The target was an ImmA/IrrE family metallo-endopeptidase from Cyanophyceae.

Target sequence: MEWQAQYFASCLLMPKHILEEKRYKYDLTNWKDLYKMKDEFGVTISNLVHRLKSLNWIVHDPNSKQIYLGEAVPSRKKE

Starting antibody Fv, with heavy (HC) and light (LC) chains each numbered sequentially: VH: EVQLQQSGTVLARPGASVKMSCEASGYTFTNFDIHWVKQRPGQGLEWIGAIDPEDGDTSYIQKFKGKAKLTAVTSTTSVYMELSSLTNEDSAVYYCTLGLIFQGLGYWGQGTLVTVSA VL: EIVLTQSPVTLSVTPGDSVSLSCRASRDIDKMLHWFQQTSHESPRLLIKYASTLESGIPSRFSGSGSGTDFTLSINSVETEDFGMYFCQQSDSELVTFGGGTKLEIK

All structures and binding changes were computed rather than measured, and reflect how a prediction model judged each variant's interface.

The first step changed LC aspartate 28 to arginine and LC isoleucine 29 to valine. Both old residues only grazed target Thr44. The pair was predicted to be harmless, and the starting sequence remained the working design. Arg28 and Val29 were just as peripheral, which probably explains why even a charge reversal was tolerated.

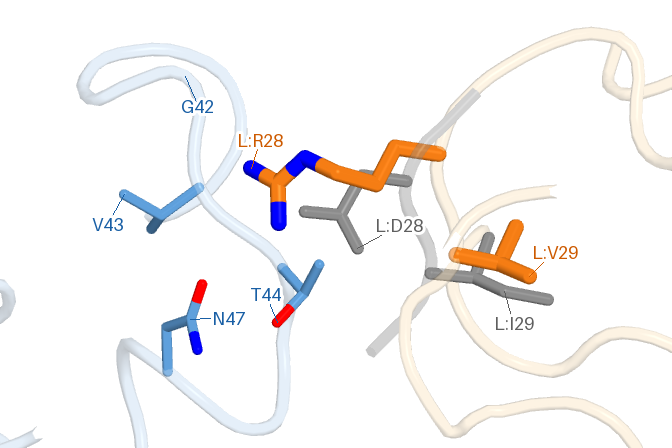
LC aspartate 28 to arginine and isoleucine 29 to valine near target Thr44 and Asn47, with old side chains gray, new ones orange and target residues blue. These views use one predicted model apiece and draw its polar contacts as dashes; the description keeps to bonds found in a majority of the models.

Next came HC threonine 58 to isoleucine and HC phenylalanine 102 to tyrosine. The Thr58 backbone hydrogen-bonded to target Lys32, while Phe102 lay against target Trp31 and His60. The variant ranked about the same and was set aside. Ile58 kept the backbone bond, which needs no particular side chain. Tyr102 preserved the packing and added hydrogen bonds to target His60 and the backbone of Pro62 and Ser64, perhaps only repaying the cost of taking its hydroxyl out of water.

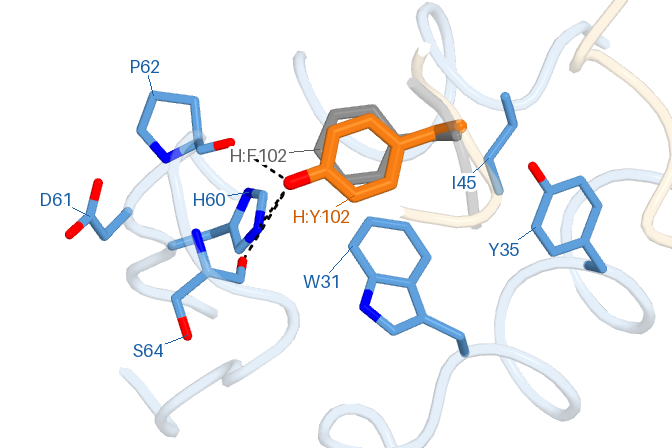
HC phenylalanine 102 to tyrosine among target Trp31, His60, Pro62 and Ser64.

The third step changed LC isoleucine 29 to leucine, aspartate 92 to proline and serine 93 to asparagine. Ile29 and Ser93 merely brushed target Thr44 and Tyr35, respectively. Asp92 held target Lys38 by a salt bridge and a backbone hydrogen bond, rested on Thr44 and bonded to the Ile45 backbone. These substitutions were expected to hurt badly and were dropped. No reliable binding pose emerged. Proline, lacking both a charge and a backbone amide hydrogen, was the likeliest cause, though it was not tested alone.

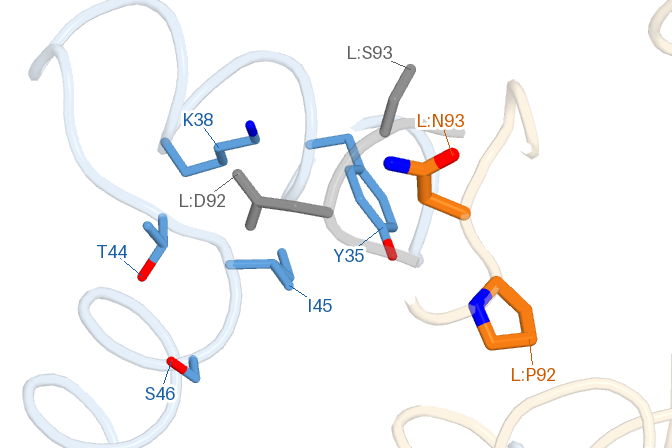
LC aspartate 92 to proline and serine 93 to asparagine, overlaid on the earlier pose near target Tyr35, Lys38 and Ile45.

LC serine 91 to methionine was then paired with LC glutamate 94 to phenylalanine. The Ser91 backbone bonded to target Tyr35, and Glu94 lay against target Tyr35 and Lys32, forming a salt bridge with the lysine. This variant ranked far worse and was discarded. It could not be placed confidently on the target. Methionine may have crowded a site suited to a small residue, but its effect could not be separated from that of Phe94.

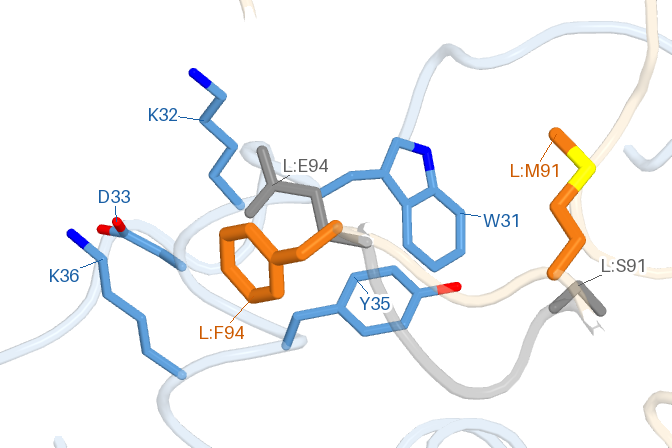
LC serine 91 to methionine and glutamate 94 to phenylalanine, overlaid on the earlier pose near target Trp31, Lys32 and Tyr35.

The fifth step changed LC aspartate 30 to glutamate and LC glutamate 94 to tyrosine. Asp30 touched target Thr44 and hydrogen-bonded to Ser46, while Glu94 met target Lys32 and Tyr35. Predicted affinity hardly moved, so the working design stood. Glu30 bonded to target Thr44 and Asn47 instead, and Tyr94 lay against target Trp31, Lys32 and Tyr35. Aromatic packing may have offset the lost salt bridge.

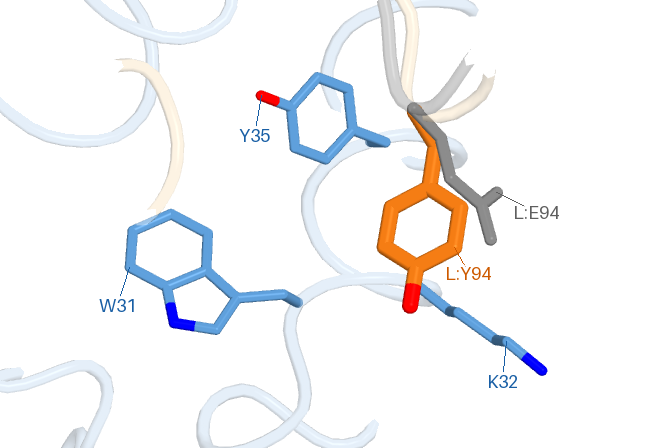
LC glutamate 94 to tyrosine beside target Trp31, Lys32 and Tyr35.

LC glutamate 94 to tyrosine was tried again, now with LC aspartate 92 to glutamate. The old residues formed salt bridges with target Lys32 and Lys38, respectively. The combination ranked better and became the working design. Glu92 reproduced the aspartate's contacts, and Tyr94 rested on target Lys32 and Tyr35. A ring plausibly suited the lysine's hydrocarbon stem and the neighboring aromatic surface, although neither substitution could be credited alone.

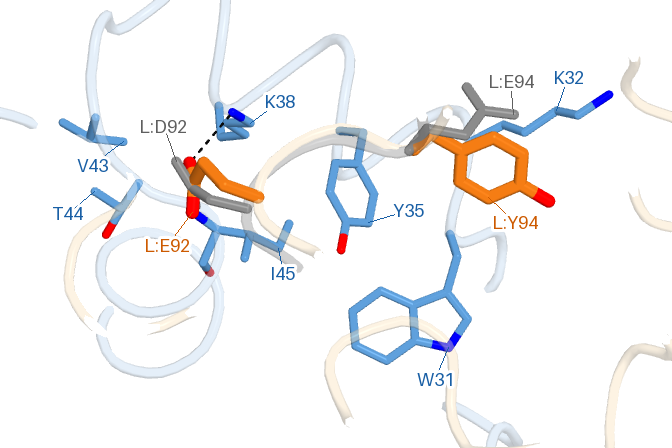
LC aspartate 92 to glutamate and glutamate 94 to tyrosine with target Lys32, Tyr35, Lys38 and Thr44.

The seventh step combined HC serine 59 to threonine, HC isoleucine 101 to asparagine and LC methionine 32 to glutamine. Ser59 hydrogen-bonded to target Lys32, Ile101 touched target Trp31 and Tyr35, and Met32 touched target Ile45 and Ser46. Together they were expected to enhance affinity, and all were carried forward. Thr59 kept its bond and Gln32 stayed against Ile45. Asn101 hydrogen-bonded to target His60 and the Pro62 backbone, while HC Leu100 lost its packing on target Ser64 and Lys65. The amide may have suited this polar target loop, but the gain belonged to the whole set.

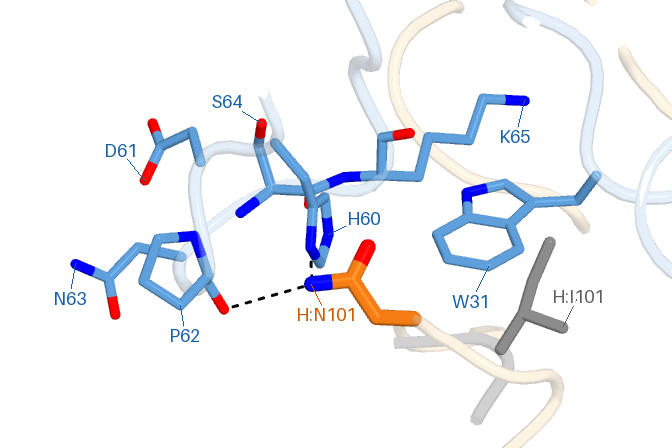
HC isoleucine 101 to asparagine near target Trp31, His60 and Pro62.

LC serine 91 to glutamate and LC tyrosine 94 to proline followed. Ser91 still bonded through its backbone to target Tyr35, and Tyr94 now covered target Trp31, Lys32 and Tyr35. Predicted to be very harmful, the pair was rejected. With no dependable pose, the explanation remained tentative: a larger residue at 91 could have crowded the loop, while proline removed the aromatic ring and constrained the backbone.

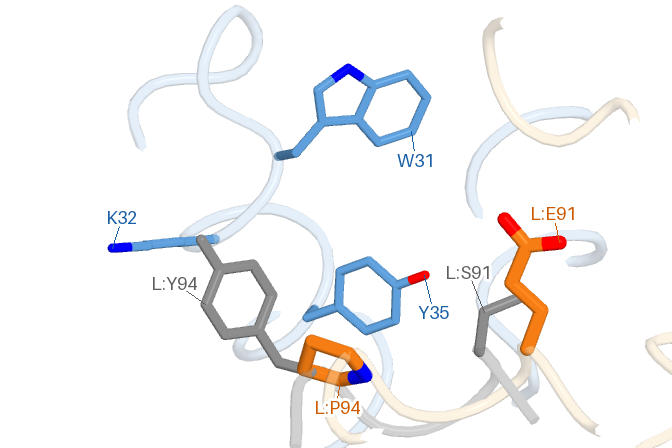
LC serine 91 to glutamate and tyrosine 94 to proline near target Trp31, Lys32 and Tyr35.

The ninth step changed HC asparagine 101 to glutamate and LC glutamate 92 to aspartate. Asn101 bonded to target His60 and Pro62, and Glu92 engaged target Lys38, Thr44 and Ile45. The result ranked worse and was not kept. Asp92 made the same contacts as Glu92, whereas Glu101 found no stable partner, which pointed to position 101 as the likelier source of the loss.

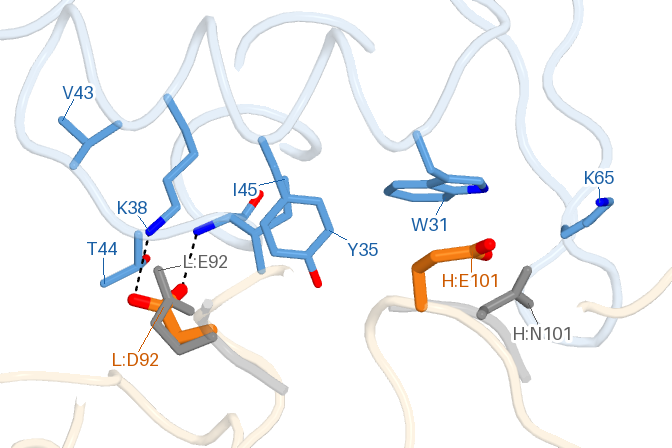
HC asparagine 101 to glutamate and LC glutamate 92 to aspartate with target Trp31, Tyr35, Lys38 and Lys65.

HC phenylalanine 102 to leucine then accompanied LC tyrosine 94 to proline. By now Phe102 sat against target Trp31, Ile45 and Val49, its backbone bonded to Tyr35, while Tyr94 spanned target Trp31, Lys32 and Tyr35. This step was expected to reduce affinity sharply and was abandoned. Leu102 reached only Trp31 and Ile45, and Pro94 only Tyr35. The smaller side chains probably covered too little of this hydrophobic patch.

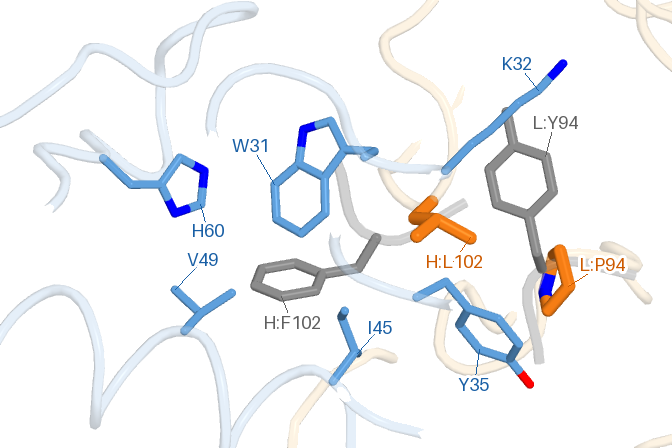
HC phenylalanine 102 to leucine and LC tyrosine 94 to proline among target Trp31, Tyr35, Ile45 and Val49.

The eleventh step changed HC threonine 58 to glutamate, LC aspartate 30 to leucine and LC tyrosine 94 to arginine. Thr58 scarcely reached target Lys32, Asp30 hydrogen-bonded to target Thr44 and Ser46, and Tyr94 lay across target Trp31, Lys32 and Tyr35. The variant ranked far worse, leaving the working design unchanged. Its pose was too uncertain to interpret. Leucine's side chain cannot accept hydrogen bonds, and arginine may have been repelled by Lys32.

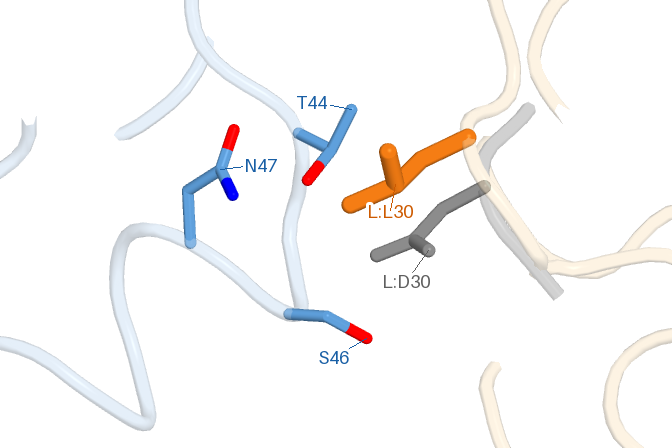
LC aspartate 30 to leucine near target Thr44, Ser46 and Asn47.

Another step changed LC aspartate 28 to glycine, aspartate 30 to glutamine and tyrosine 94 to arginine. Asp28 skimmed target Thr44, Asp30 bonded to target Thr44 and Ser46, and Tyr94 occupied the patch around target Lys32. This set was predicted to be strongly harmful and was dropped. Again no trustworthy complex emerged. Arg94, shared with the previous step, was a natural suspect, but both variants also removed the acid at LC 30.

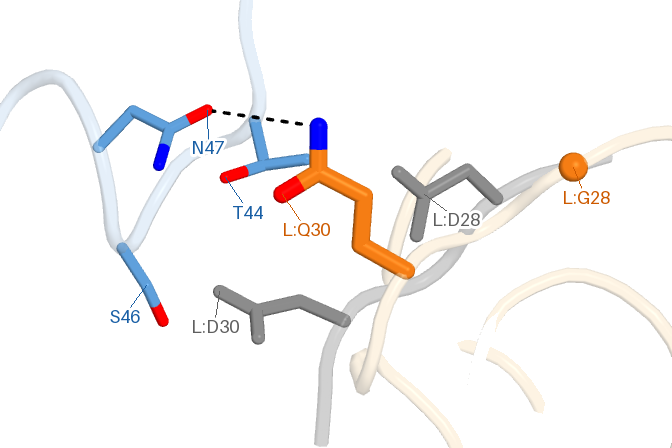
LC aspartate 28 to glycine and aspartate 30 to glutamine near target Thr44, Ser46 and Asn47.

The thirteenth step paired HC leucine 100 to glycine with LC glutamate 92 to aspartate. Leu100 no longer had a consistent target contact, while Glu92 held target Lys38, Thr44 and Ile45. The pair was expected to help and entered the working design. Asp92 retained those contacts, and Gly100 made no lasting one. Elsewhere, HC Phe102 gained packing on target Ser46, the HC Thr30 backbone bonded to target Gln66, and HC Asp33 traded its salt bridge with target Lys65 for packing. Since Asp92 had also appeared in the lower-ranked ninth step, glycine letting the heavy-chain loop settle was a plausible but unproven explanation.

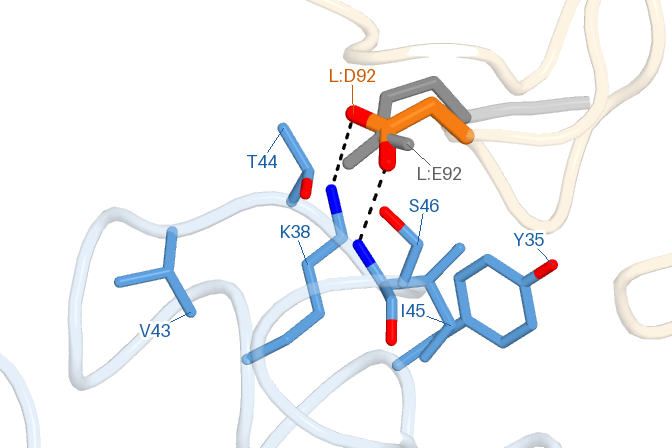
LC glutamate 92 to aspartate beside target Lys38, Thr44 and Ile45.

LC aspartate 30 to leucine was next combined with LC glutamine 32 to leucine. Asp30 touched target Thr44 and bonded to Ser46, and Gln32 lay against target Ile45 and Ser46. A large drop in affinity was predicted, and neither substitution was retained. Leu30 made only glancing contact, Leu32 touched just Ser46, and HC Phe102 lost its contact with that serine. Nonpolar side chains seemed poorly matched to these target hydroxyls, especially at 30, since methionine had been tolerated at 32.

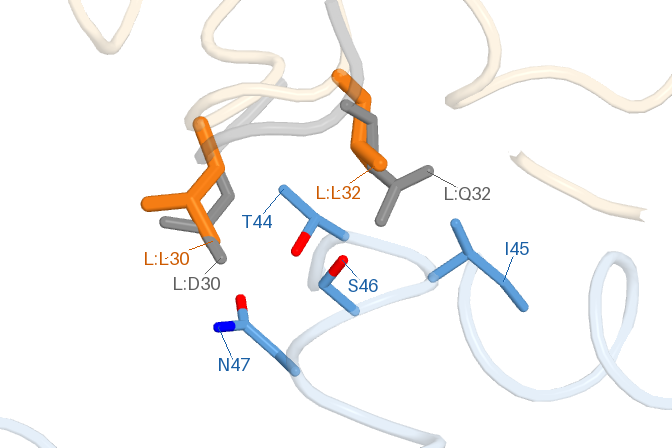
LC aspartate 30 to leucine and glutamine 32 to leucine along target Thr44, Ile45, Ser46 and Asn47.

The fifteenth step changed LC aspartate 28 to asparagine and LC serine 93 to proline. The old residues only brushed target Thr44 and Tyr35, respectively. It ranked far worse and was not adopted. No convincing pose was found, and such slight contacts did not explain the loss. Proline may have distorted the backbone that positioned LC Asp92 and Tyr94.

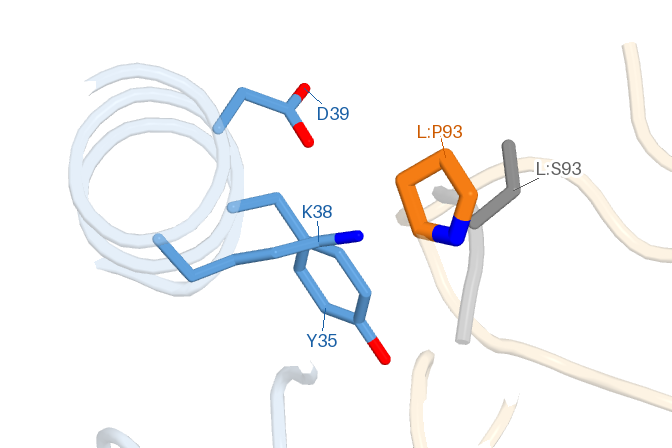
LC serine 93 to proline, overlaid on the earlier pose near target Tyr35, Lys38 and Asp39.

The best design came from the thirteenth step and ranked far better than the start: VH: EVQLQQSGTVLARPGASVKMSCEASGYTFTNFDIHWVKQRPGQGLEWIGAIDPEDGDTTYIQKFKGKAKLTAVTSTTSVYMELSSLTNEDSAVYYCTLGGNFQGLGYWGQGTLVTVSA VL: EIVLTQSPVTLSVTPGDSVSLSCRASRDIDKQLHWFQQTSHESPRLLIKYASTLESGIPSRFSGSGSGTDFTLSINSVETEDFGMYFCQQSDSYLVTFGGGTKLEIK

It carried HC Thr59, Gly100 and Asn101 with LC Gln32 and Tyr94, and its interface was confidently predicted. LC 92 had returned to aspartate, and HC Asn101 now rested on target Trp31.

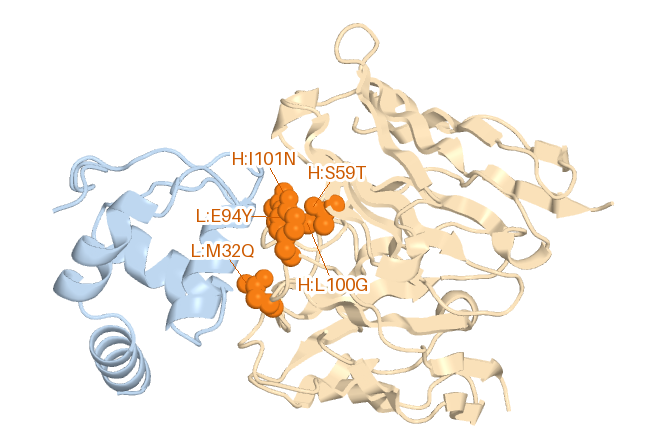
The whole final complex, with the target pale blue, the binder pale orange and side chains that differ from the start as orange spheres.

Overall, the predictions favored aromatic residues at HC 102 and LC 94 over the target patch formed by Trp31, Tyr35, Ile45 and Val49. They favored acids at LC 92, facing target Lys38, and LC 30, facing target Thr44 and Ser46, with either aspartate or glutamate tolerated. HC Asp52 and Glu54 paired with target Lys65, and HC Asp57 with target Lys32, though these acids were never varied. Glycine at HC 100, neutral amides at HC 101 and LC 32, and a small hydroxyl side chain at HC 59 accompanied the gains.

The predictions disfavored variants with proline at LC 92 to 94, larger residues at LC 91, arginine at LC 94, uncharged residues at LC 30 or glutamate at HC 101. Because every step combined substitutions, each preference for a single position remained an inference.